# Mutating a minibinder against an Enterococcus DUF1642 protein

The target is a DUF1642 domain-containing protein from Enterococcus.

Target sequence: MNKQDKKKLTKHIELNQHMTEISMFGRTAVVDVVPSDRLIDLIDELASPVKVPKFVGELLDYYRNSTDVDLLALLICFKDWYFRKDKLSENEEAIDWLVRHPEKFMKAWLDGYEVEEEPKWVVKIEDNGSAYFVDFFDELQPHLVYGLSGEVMRFDSEDKANAIVTLIECGTVEKV

Starting binder: SRRRRRRLQRRVLRELYPLVVDFFELFRDLYERGGGDEEEEEENEEIFDRALEDLQEEFRERLREAQ

The two are predicted to dock like this:
């Protein structure tokens, strides 16, 4: 646990600490207490692997898993990516994220990480069962299937799924 | 061994955590300024190079002390 994590725990205790009386074996003591559920939640957050976007995870998989590359060597690569004229778009997205989240990136490098699952959205039509939107047939007729199968169209944004609901004038958007 | 070396490097990096975060915040500042003309780009690269060299020297020094 680094100094910043210790500071967060200390500040949480200071802000949530209060005095109470307890009785034990006929004696009364005044003790300072902290609500345990909030403290446990903070401990779990600090101890759990940091979640990173997929494009950051791919960068970390490549550079962190190399036996010959350490973090300082990666910083030289960041210079090349930032200052060279033929930048790759995927590297720019990862660099943008890491400069905005340096502490998360450092925790991911030092302690490990998990790739954050991106939410997907589907269009569901309730009609004597659960039907789901796949695509359009000719003439914009909706193609539906019963059951959330692999052929059901998955949208990367709620707005895109809502556009389908508006177009076909039925259904609801469901997060999956 | 390779695993022993990696553990030592991670320990040193944990000690340098605030300095590495400070470097990334400097990088963010340079990144958000964007590229002006070529002269400004060269100045930003020099700022980056100096900050990186200072961080690398600190890392090498602490790694040597930890061995």
């Amino acid at each position: 646990m680094n100094k910043q994590d210790k500071k967060k725990l200390t500040k949480h205790i200071e802000l949530n600490q209060h005095m109470t009386e307890i009785s034990m074996f006929g004696r009364t003591a005044v003790v300072d207490v902290v609500p345990s559920d909030r403290l446990i939640d903070l401990i779990d957050e600090l101890a759990s692997p940091v979640k990173v976007p997929k494009f950051v995870g791919e960068l970390l998989d490549y550079y962190r898993n190399s036996t010959d590359v350490d973090l300082l060597a990666l910083l030289i690569c960041f210079k090349d990516w930032y200052f060279r004229k033929d930048k790759l778009s995927e590297n720019e997205e990862a660099i943008d994220w890491l400069v905005r989240h340096p502490e998360k990136f450092m925790k991911a490098w030092l302690d490990g990480y998990e790739v954050e699952e991106e939410p997907k959205w589907v269009v569901k039509i309730e009609d004597n069962g659960s039907a789901y939107f796949v695509d359009f047939f000719d003439e914009l007729q909706p193609h539906l299937v019963y059951g959330l199968s692999g052929e059901v169209m998955r949208f990367d944004s709620e707005d895109k799924a809502n556009a389908i609901v508006t177009l076909i004038e039925c259904g609801t958007v469901e997060k999956v | 061994s390779r695993r022993r070396r990696r553990r030592l490097q991670r320990r040193v990096l944990r000690e340098l955590y605030p300095l590495v975060v400070d470097f990334f915040e400097l990088f963010r500042d340079l990144y958000e300024r964007g590229g002006g003309d070529e002269e400004e780009e060269e100045e930003n690269e020099e700022i980056f190079d100096r900050a990186l060299e200072d961080l690398q020297e600190e890392f090498r020094e602490r790694l040597r002390e930890a061995q």

All structures and binding effects described here are predicted by computer rather than measured.

## Candidate 1: L13Q and F27R

In the binder's first helix, L13 rests on target L110, while F27 sits among target F78, Y82, I95 and V99. Do L13Q and F27R help or harm predicted binding?

Result: They harm it greatly, and the starting design stays. The candidate has no reliably modelled position on the target. Burying arginine's charge among hydrophobic side chains is a likely cost, though the polar glutamine may contribute.

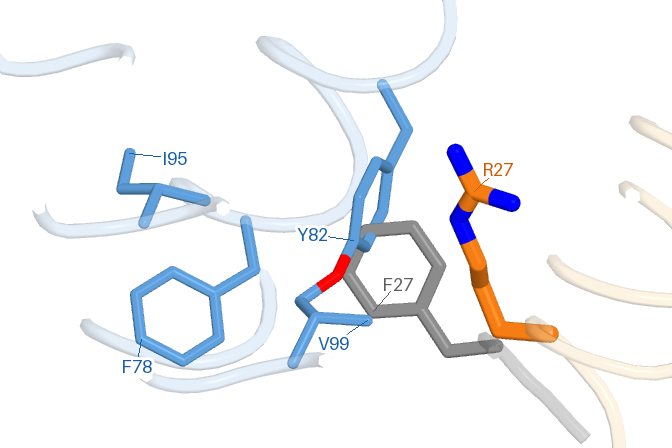
F27R beside target F78, Y82, I95 and V99, with the old side chain gray, the new one orange and target residues blue. Throughout, dashed lines are the polar contacts of just the one model drawn; only those that persist from model to model count as bonds in the text.

## Candidate 2: L30E and E32R

The backbone of binder L30 hydrogen-bonds to target Y82, and binder E32 forms a salt bridge with target R100. Would L30E with E32R be an affinity-maturing change?

Result: No, predicted affinity erodes, and both are dropped. Neither new residue keeps a steady contact. Reversing the charge near target R100 may be unfavorable, as may placing an acid by the target's aromatic Y82.

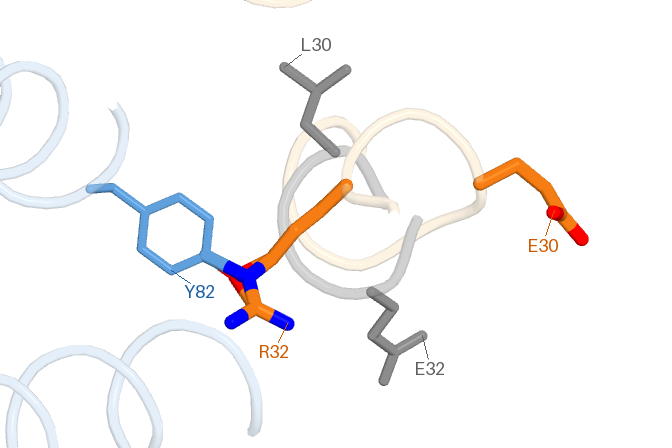
L30E and E32R near target Y82, with the old binder laid onto the new pose.

## Candidate 3: E32D and L55A

Binder E32 pairs with target R100, while L55, in the binder's second helix, touches target L72. Is the effect of E32D and L55A on affinity enhancing, neutral or detrimental?

Result: Detrimental in the prediction, so the pair is set aside. Aspartate preserves the salt bridge, but alanine loses touch with target L72, making the lost hydrophobic contact the likelier cause.

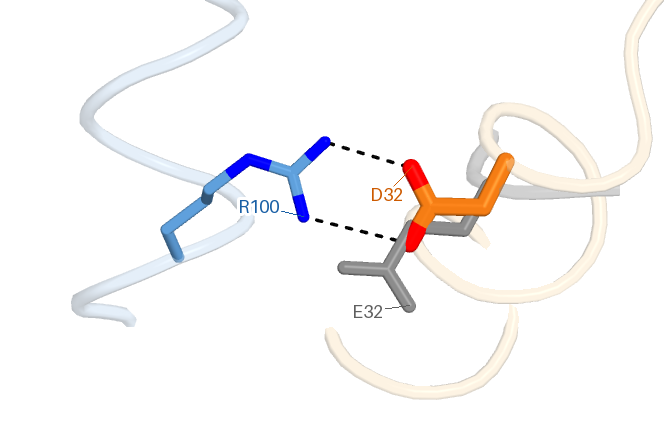
E32D beside target R100.

## Candidate 4: V20I and F24W

Binder V20 touches target M106, and binder F24 nestles among target L75, L98, P102, F105 and M106. What do V20I and F24W mean for target engagement?

Result: Much weaker engagement is predicted, and neither is kept. Isoleucine retains its contact. Tryptophan hydrogen-bonds to the backbone of target V99 but loses L98, F105 and M106, suggesting that its larger ring cannot settle into the same hollow.

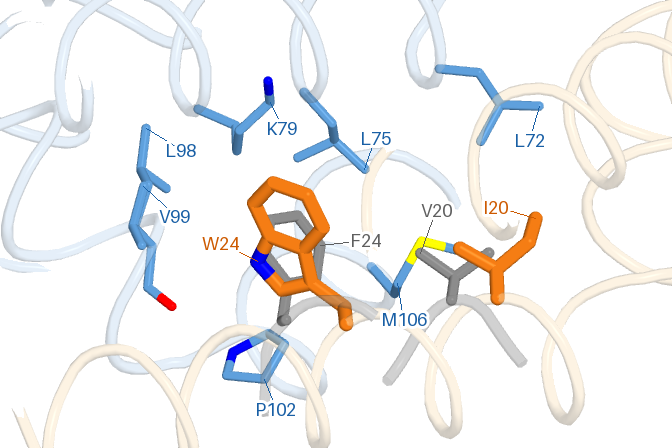
F24W and V20I among target L75, L98, V99, P102 and M106.

## Candidate 5: R2Y, R28K and E45V

Binder R2 has no stable partner, and binder R28 lies against target V99. Binder E45 touches target F83 and forms a salt bridge with target K79. Do R2Y, R28K and E45V help or harm?

Result: They harm predicted binding and are dropped. Tyrosine reaches target T67 and lysine keeps V99, but valine retains only F83. Losing target K79 may matter, although binder F24 and L55 also shed contacts.

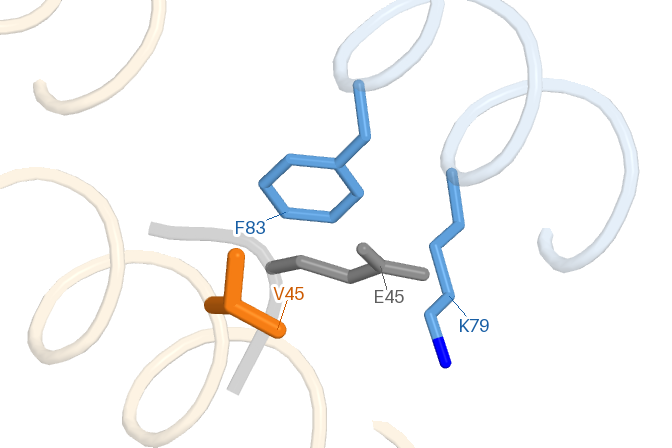
E45V beside target K79 and F83.

## Candidate 6: Y17F and F24L

Binder Y17 leans on target M106, and binder F24 occupies the hollow lined by target L75, L98, P102, F105 and M106. Would Y17F and F24L mature affinity?

Result: Yes, predicted affinity improves, making this the best design so far. Binder F17 spreads across target E103, M106, K107 and L110, while the leucine touches P102 and F105. Removing the hydroxyl may let the ring settle closer, or leucine may fit more easily; their effects cannot be separated here.

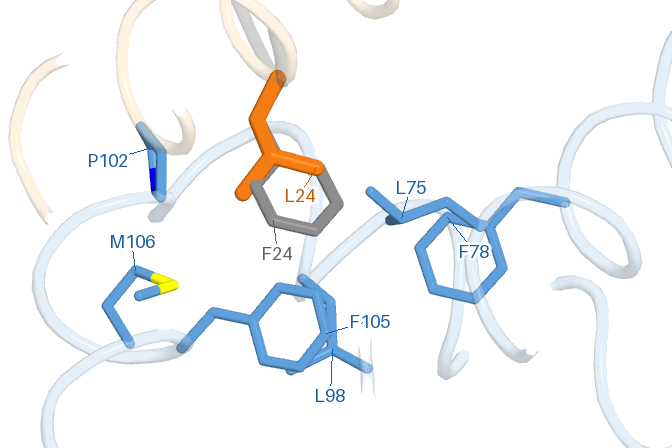
F24L among target L75, F78, L98, P102, F105 and M106.

## Candidate 7: F17Y and L52F

Binder F17 covers target E103, M106, K107 and L110, and binder L52 touches target L75. How would you classify F17Y with L52F: enhancing, neutral or detrimental?

Result: Neutral for predicted affinity, and neither is adopted. Tyrosine touches target Q4 and M106, while the new phenylalanine spans target L72, L75 and I76. A loss and a gain may cancel, or the hydroxyl may simply matter little.

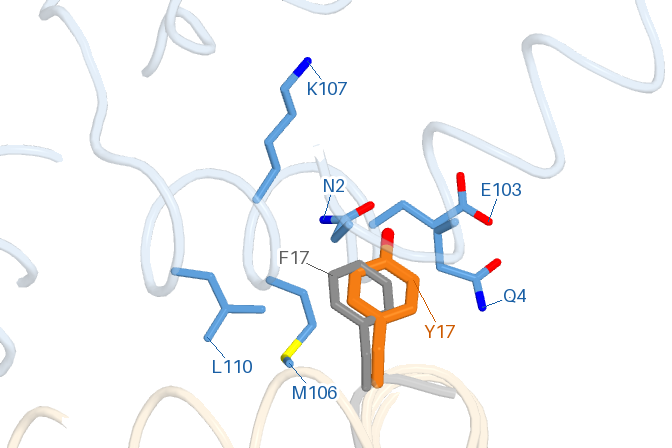
F17Y near target Q4, E103, M106, K107 and L110.

## Candidate 8: L30F and E41S

Binder L30 hydrogen-bonds through its backbone to target Y82, and binder E41 only grazes target F83. What happens to engagement with L30F and E41S?

Result: Essentially no change is predicted, so the best design so far stands. Phenylalanine keeps the backbone bond and lies against target Y82 and F83, while serine stays marginal. This aromatic patch appears to accept another ring without clearly rewarding it.

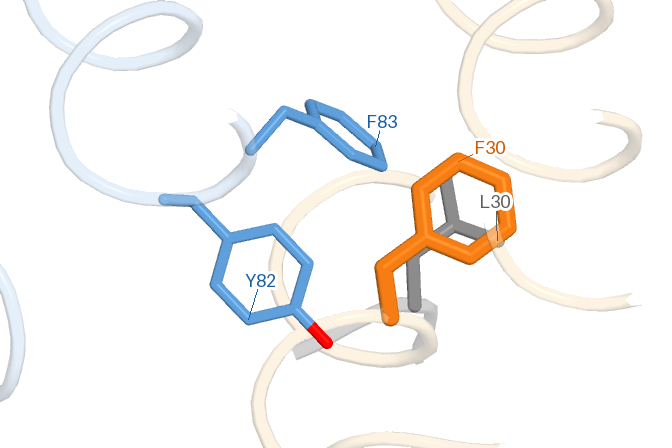
L30F beside target Y82 and F83.

## Candidate 9: F23K, L24E and N44S

Binder F23 touches target L75, binder L24 meets target P102 and F105, and binder N44 rests on target F83. Do F23K, L24E and N44S help or harm?

Result: They severely harm predicted binding and are discarded. No dependable arrangement of the complex emerges. The likely problem is that lysine and glutamate must give up water to face a hydrophobic surface that offers little in return.

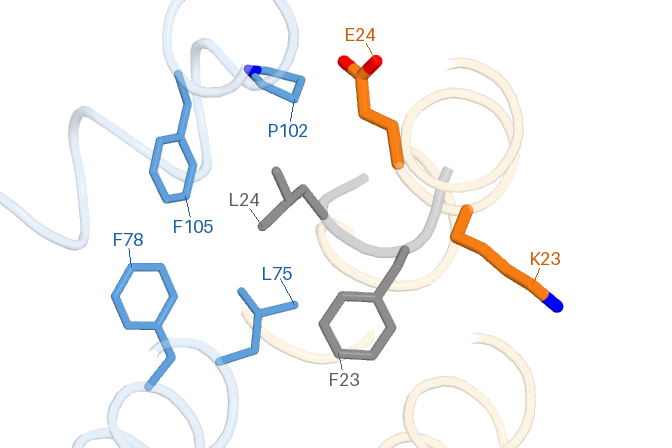
L24E and F23K laid onto the earlier design's pose, near target L75, F78, P102 and F105.

## Candidate 10: E32Q and L52T

Binder E32 forms its salt bridge with target R100, and binder L52 contacts target L75. Would E32Q with L52T count as affinity maturation?

Result: No, predicted affinity stays about flat, and neither is kept. Glutamine only brushes target R100, suggesting that the bridge is dispensable. Threonine touches target I76, while binder L24 picks up target L75, perhaps compensating.

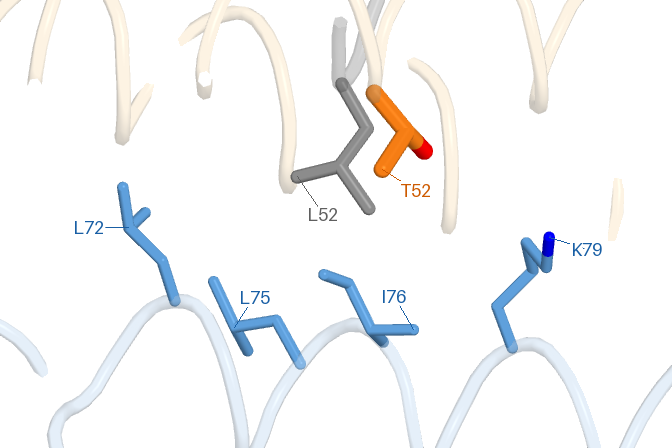
L52T among target L72, L75, I76 and K79.

## Candidate 11: V21I and F27L

Binder V21 lies against target P102 and E103, and binder F27 sits among target F78, Y82, I95 and V99. Are V21I and F27L enhancing, neutral or detrimental?

Result: Strongly detrimental to predicted affinity, so both are dropped. Leucine no longer reaches target I95 and may underfill the pocket. Isoleucine adds target M106, but could be crowding binder F17, which loses target E103 and K107.

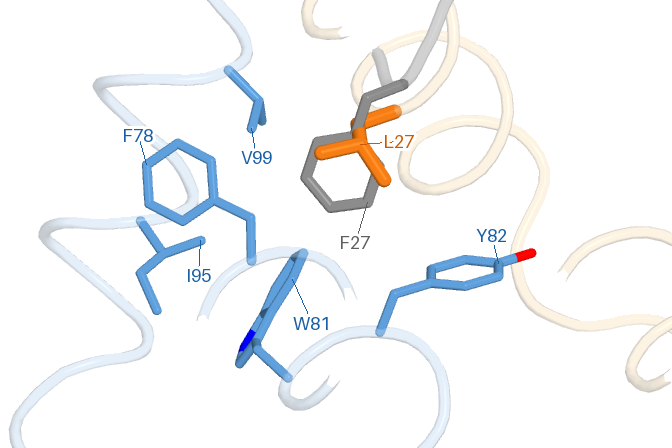
F27L among target F78, W81, Y82, I95 and V99.

## Candidate 12: L30K and E45L

Binder L30 makes a backbone hydrogen bond to target Y82, while binder E45 touches target F83 and pairs with K79. What consequence do you expect from L30K and E45L?

Result: Weaker engagement is predicted, and the pair is rejected. Lysine scarcely meets target Y82. Leucine still touches target K79 and F83 but cannot form a salt bridge. Either lost polar interaction could contribute.

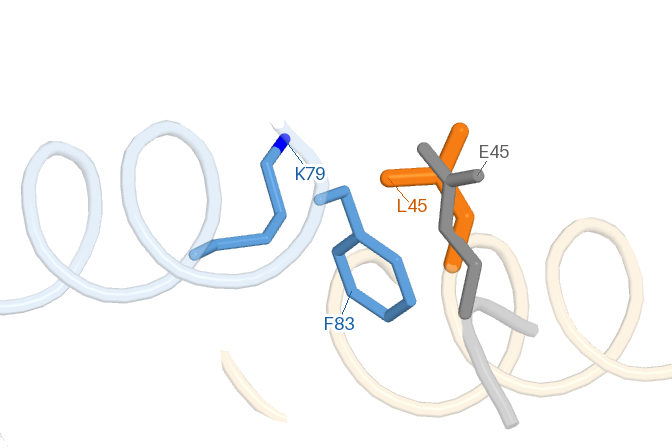
E45L beside target K79 and F83.

## Candidate 13: F27W and E32D

Binder F27 contacts target F78, Y82, I95 and V99, and binder E32 pairs with target R100. Do F27W and E32D help or harm?

Result: They help predicted binding, and both join the best design so far. Tryptophan touches target F78, I95 and V99, and aspartate keeps the salt bridge. The larger ring may fill the pocket better. It seems the likelier contributor, since E32D also appears in the poorer candidate 3, but neither is tested alone.

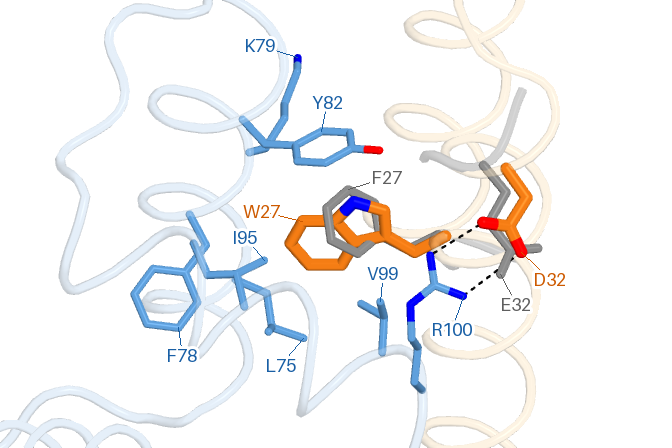
F27W and E32D near target F78, Y82, I95, V99 and R100.

## Candidate 14: V20L, L24Y and D49Y

Binder V20 touches target M106, binder L24 now meets target L75, L98 and P102, and binder D49 forms a salt bridge with target K79. Would V20L, L24Y and D49Y mature affinity?

Result: No, predicted affinity erodes sharply, and none is kept. The binder cannot be placed with confidence. Tyrosine may be too bulky at binder position 24, as tryptophan seems to be, though enlarging V20 or removing the acid could also hurt.

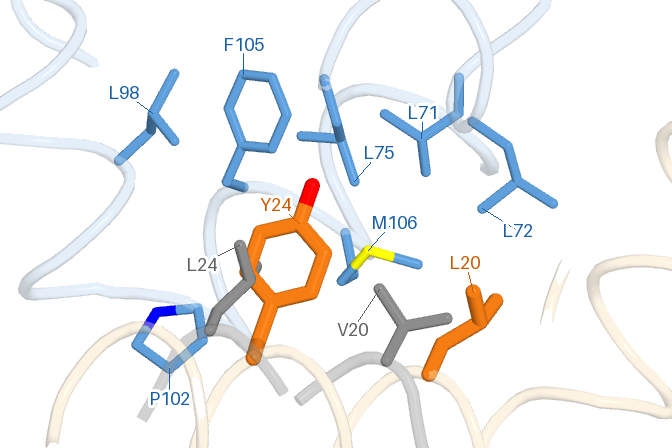
L24Y and V20L near target L75, L98, P102, F105 and M106.

## Candidate 15: D32S and F59Y

Binder D32 pairs with target R100, and binder F59 rests on target L72. Is D32S with F59Y enhancing, neutral or detrimental?

Result: Neutral in the prediction, so neither carries forward. Serine gives up the salt bridge, while tyrosine keeps target L72 and hydrogen-bonds to target D70. These may offset each other, although candidate 10 also suggests that the bridge contributes little.

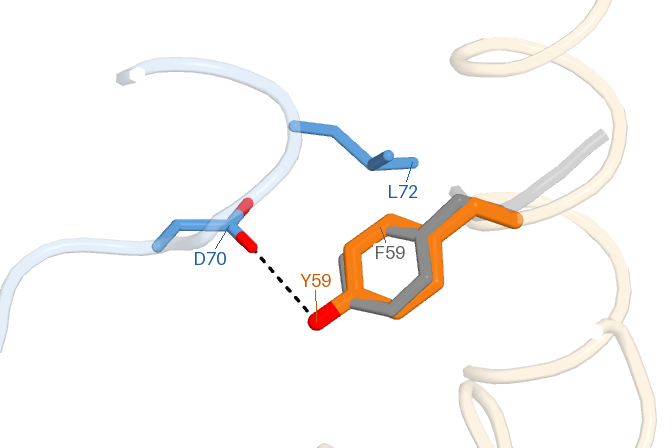
F59Y beside target D70 and L72.

## Candidate 16: R6A, F17T and R28W

Binder R6 bonds to the backbone of target T67 and pairs with D68. Binder F17 covers target E103, M106, K107 and L110, and binder R28 touches target V99 and R100. How should R6A, F17T and R28W affect engagement?

Result: Little change is predicted, and the best design so far stays. Alanine has no lasting contact, threonine keeps only target M106, and tryptophan only target V99. The contacts do not clearly explain why these losses are tolerated.

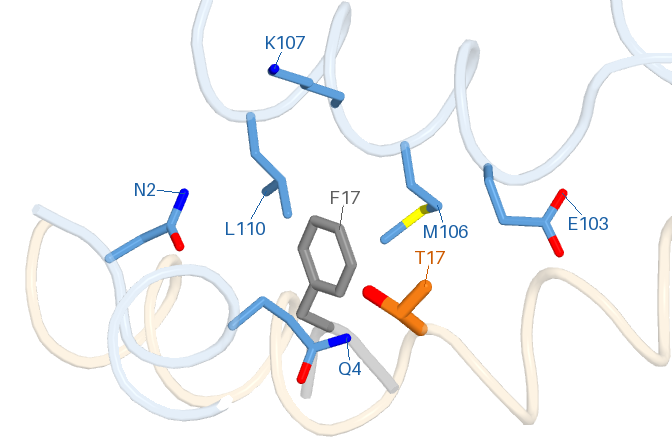
F17T near target E103, M106, K107 and L110.

## Candidate 17: W27M, Y31R and F48M

Binder W27 touches target F78, I95 and V99, binder Y31 leans on target Y82, and binder F48 lies against target K79 and F83. Do W27M, Y31R and F48M help or harm?

Result: They help predicted binding, giving a new best design so far. Binder M27 reaches target F78, K79, Y82, F83 and V99, and binder M48 keeps the old partners. Arginine lies along target Y82 and F83, hydrogen-bonds to the Y82 backbone and forms a salt bridge with target E92. Flexible methionine and the new polar bonds may both contribute.

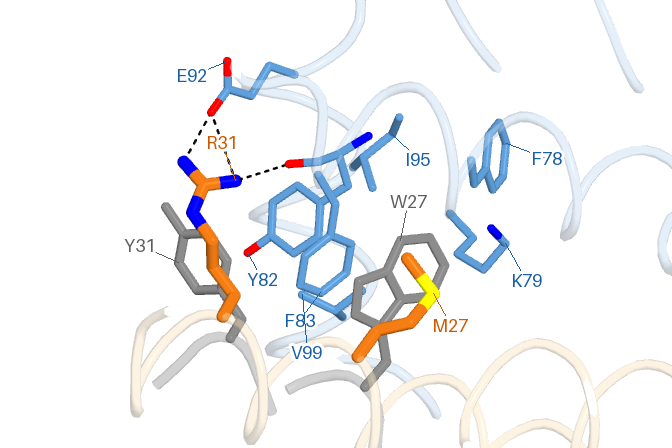
W27M and Y31R among target F78, K79, Y82, F83, E92 and V99.

## Candidate 18: M48L and Q56L

Binder M48 touches target K79 and F83, and binder Q56 touches target L72. Would M48L with Q56L be affinity-maturing?

Result: No, predicted affinity is roughly unchanged, and neither is adopted. Both leucines keep the same partners, suggesting tolerant positions. Binder E45 loses its salt bridge with target K79 at no evident cost, so that bridge alone may not explain candidates 5 and 12.

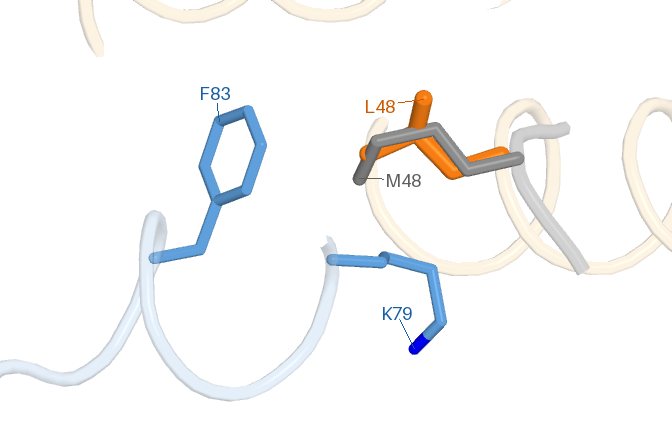
M48L beside target K79 and F83.

## The final design

Candidate 17 is the best overall and is predicted to bind far better than the starting binder. It carries Y17F, F24L, F27M (by way of tryptophan), Y31R, E32D and F48M.

Final sequence: SRRRRRRLQRRVLRELFPLVVDFLELMRDLRDRGGGDEEEEEENEEIMDRALEDLQEEFRERLREAQ

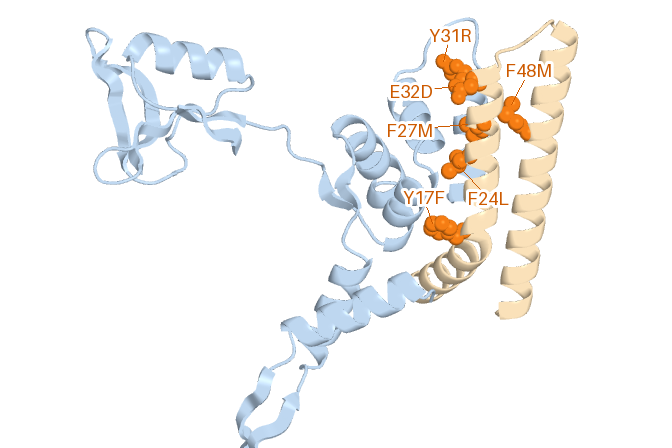
The whole final complex, with the target pale blue, the binder pale orange and side chains that differ from the start as orange spheres.

## What this target wants from a binder

The predictions favor a hydrophobic core centered on binder positions 24 and 27, though every preference is inferred from mutations made in groups. Position 24, facing target L98, V99 and P102, suits leucine and accepts phenylalanine. Position 27, facing target F78 and V99, suits methionine or a large aromatic ring. Around them, the favored design keeps valines at binder positions 20 and 21 and hydrophobic residues at 13, 23 and 55, which cover target L110, L75 and L72.

At the rim, the predictions favor arginine at binder position 31, reaching target Y82 and E92, a nonpolar residue at 30, and, more tentatively, acids at 45 and 49 near target K79. Binder positions 17, 48, 52, 56 and 59 appear more forgiving, and 32 accepts acidic or neutral polar residues.

The predictions argue against charges at binder positions 23, 24, 27 and 30, tryptophan or tyrosine at 24, arginine at 32, alanine at 55, and leucine at 27 combined with isoleucine at 21.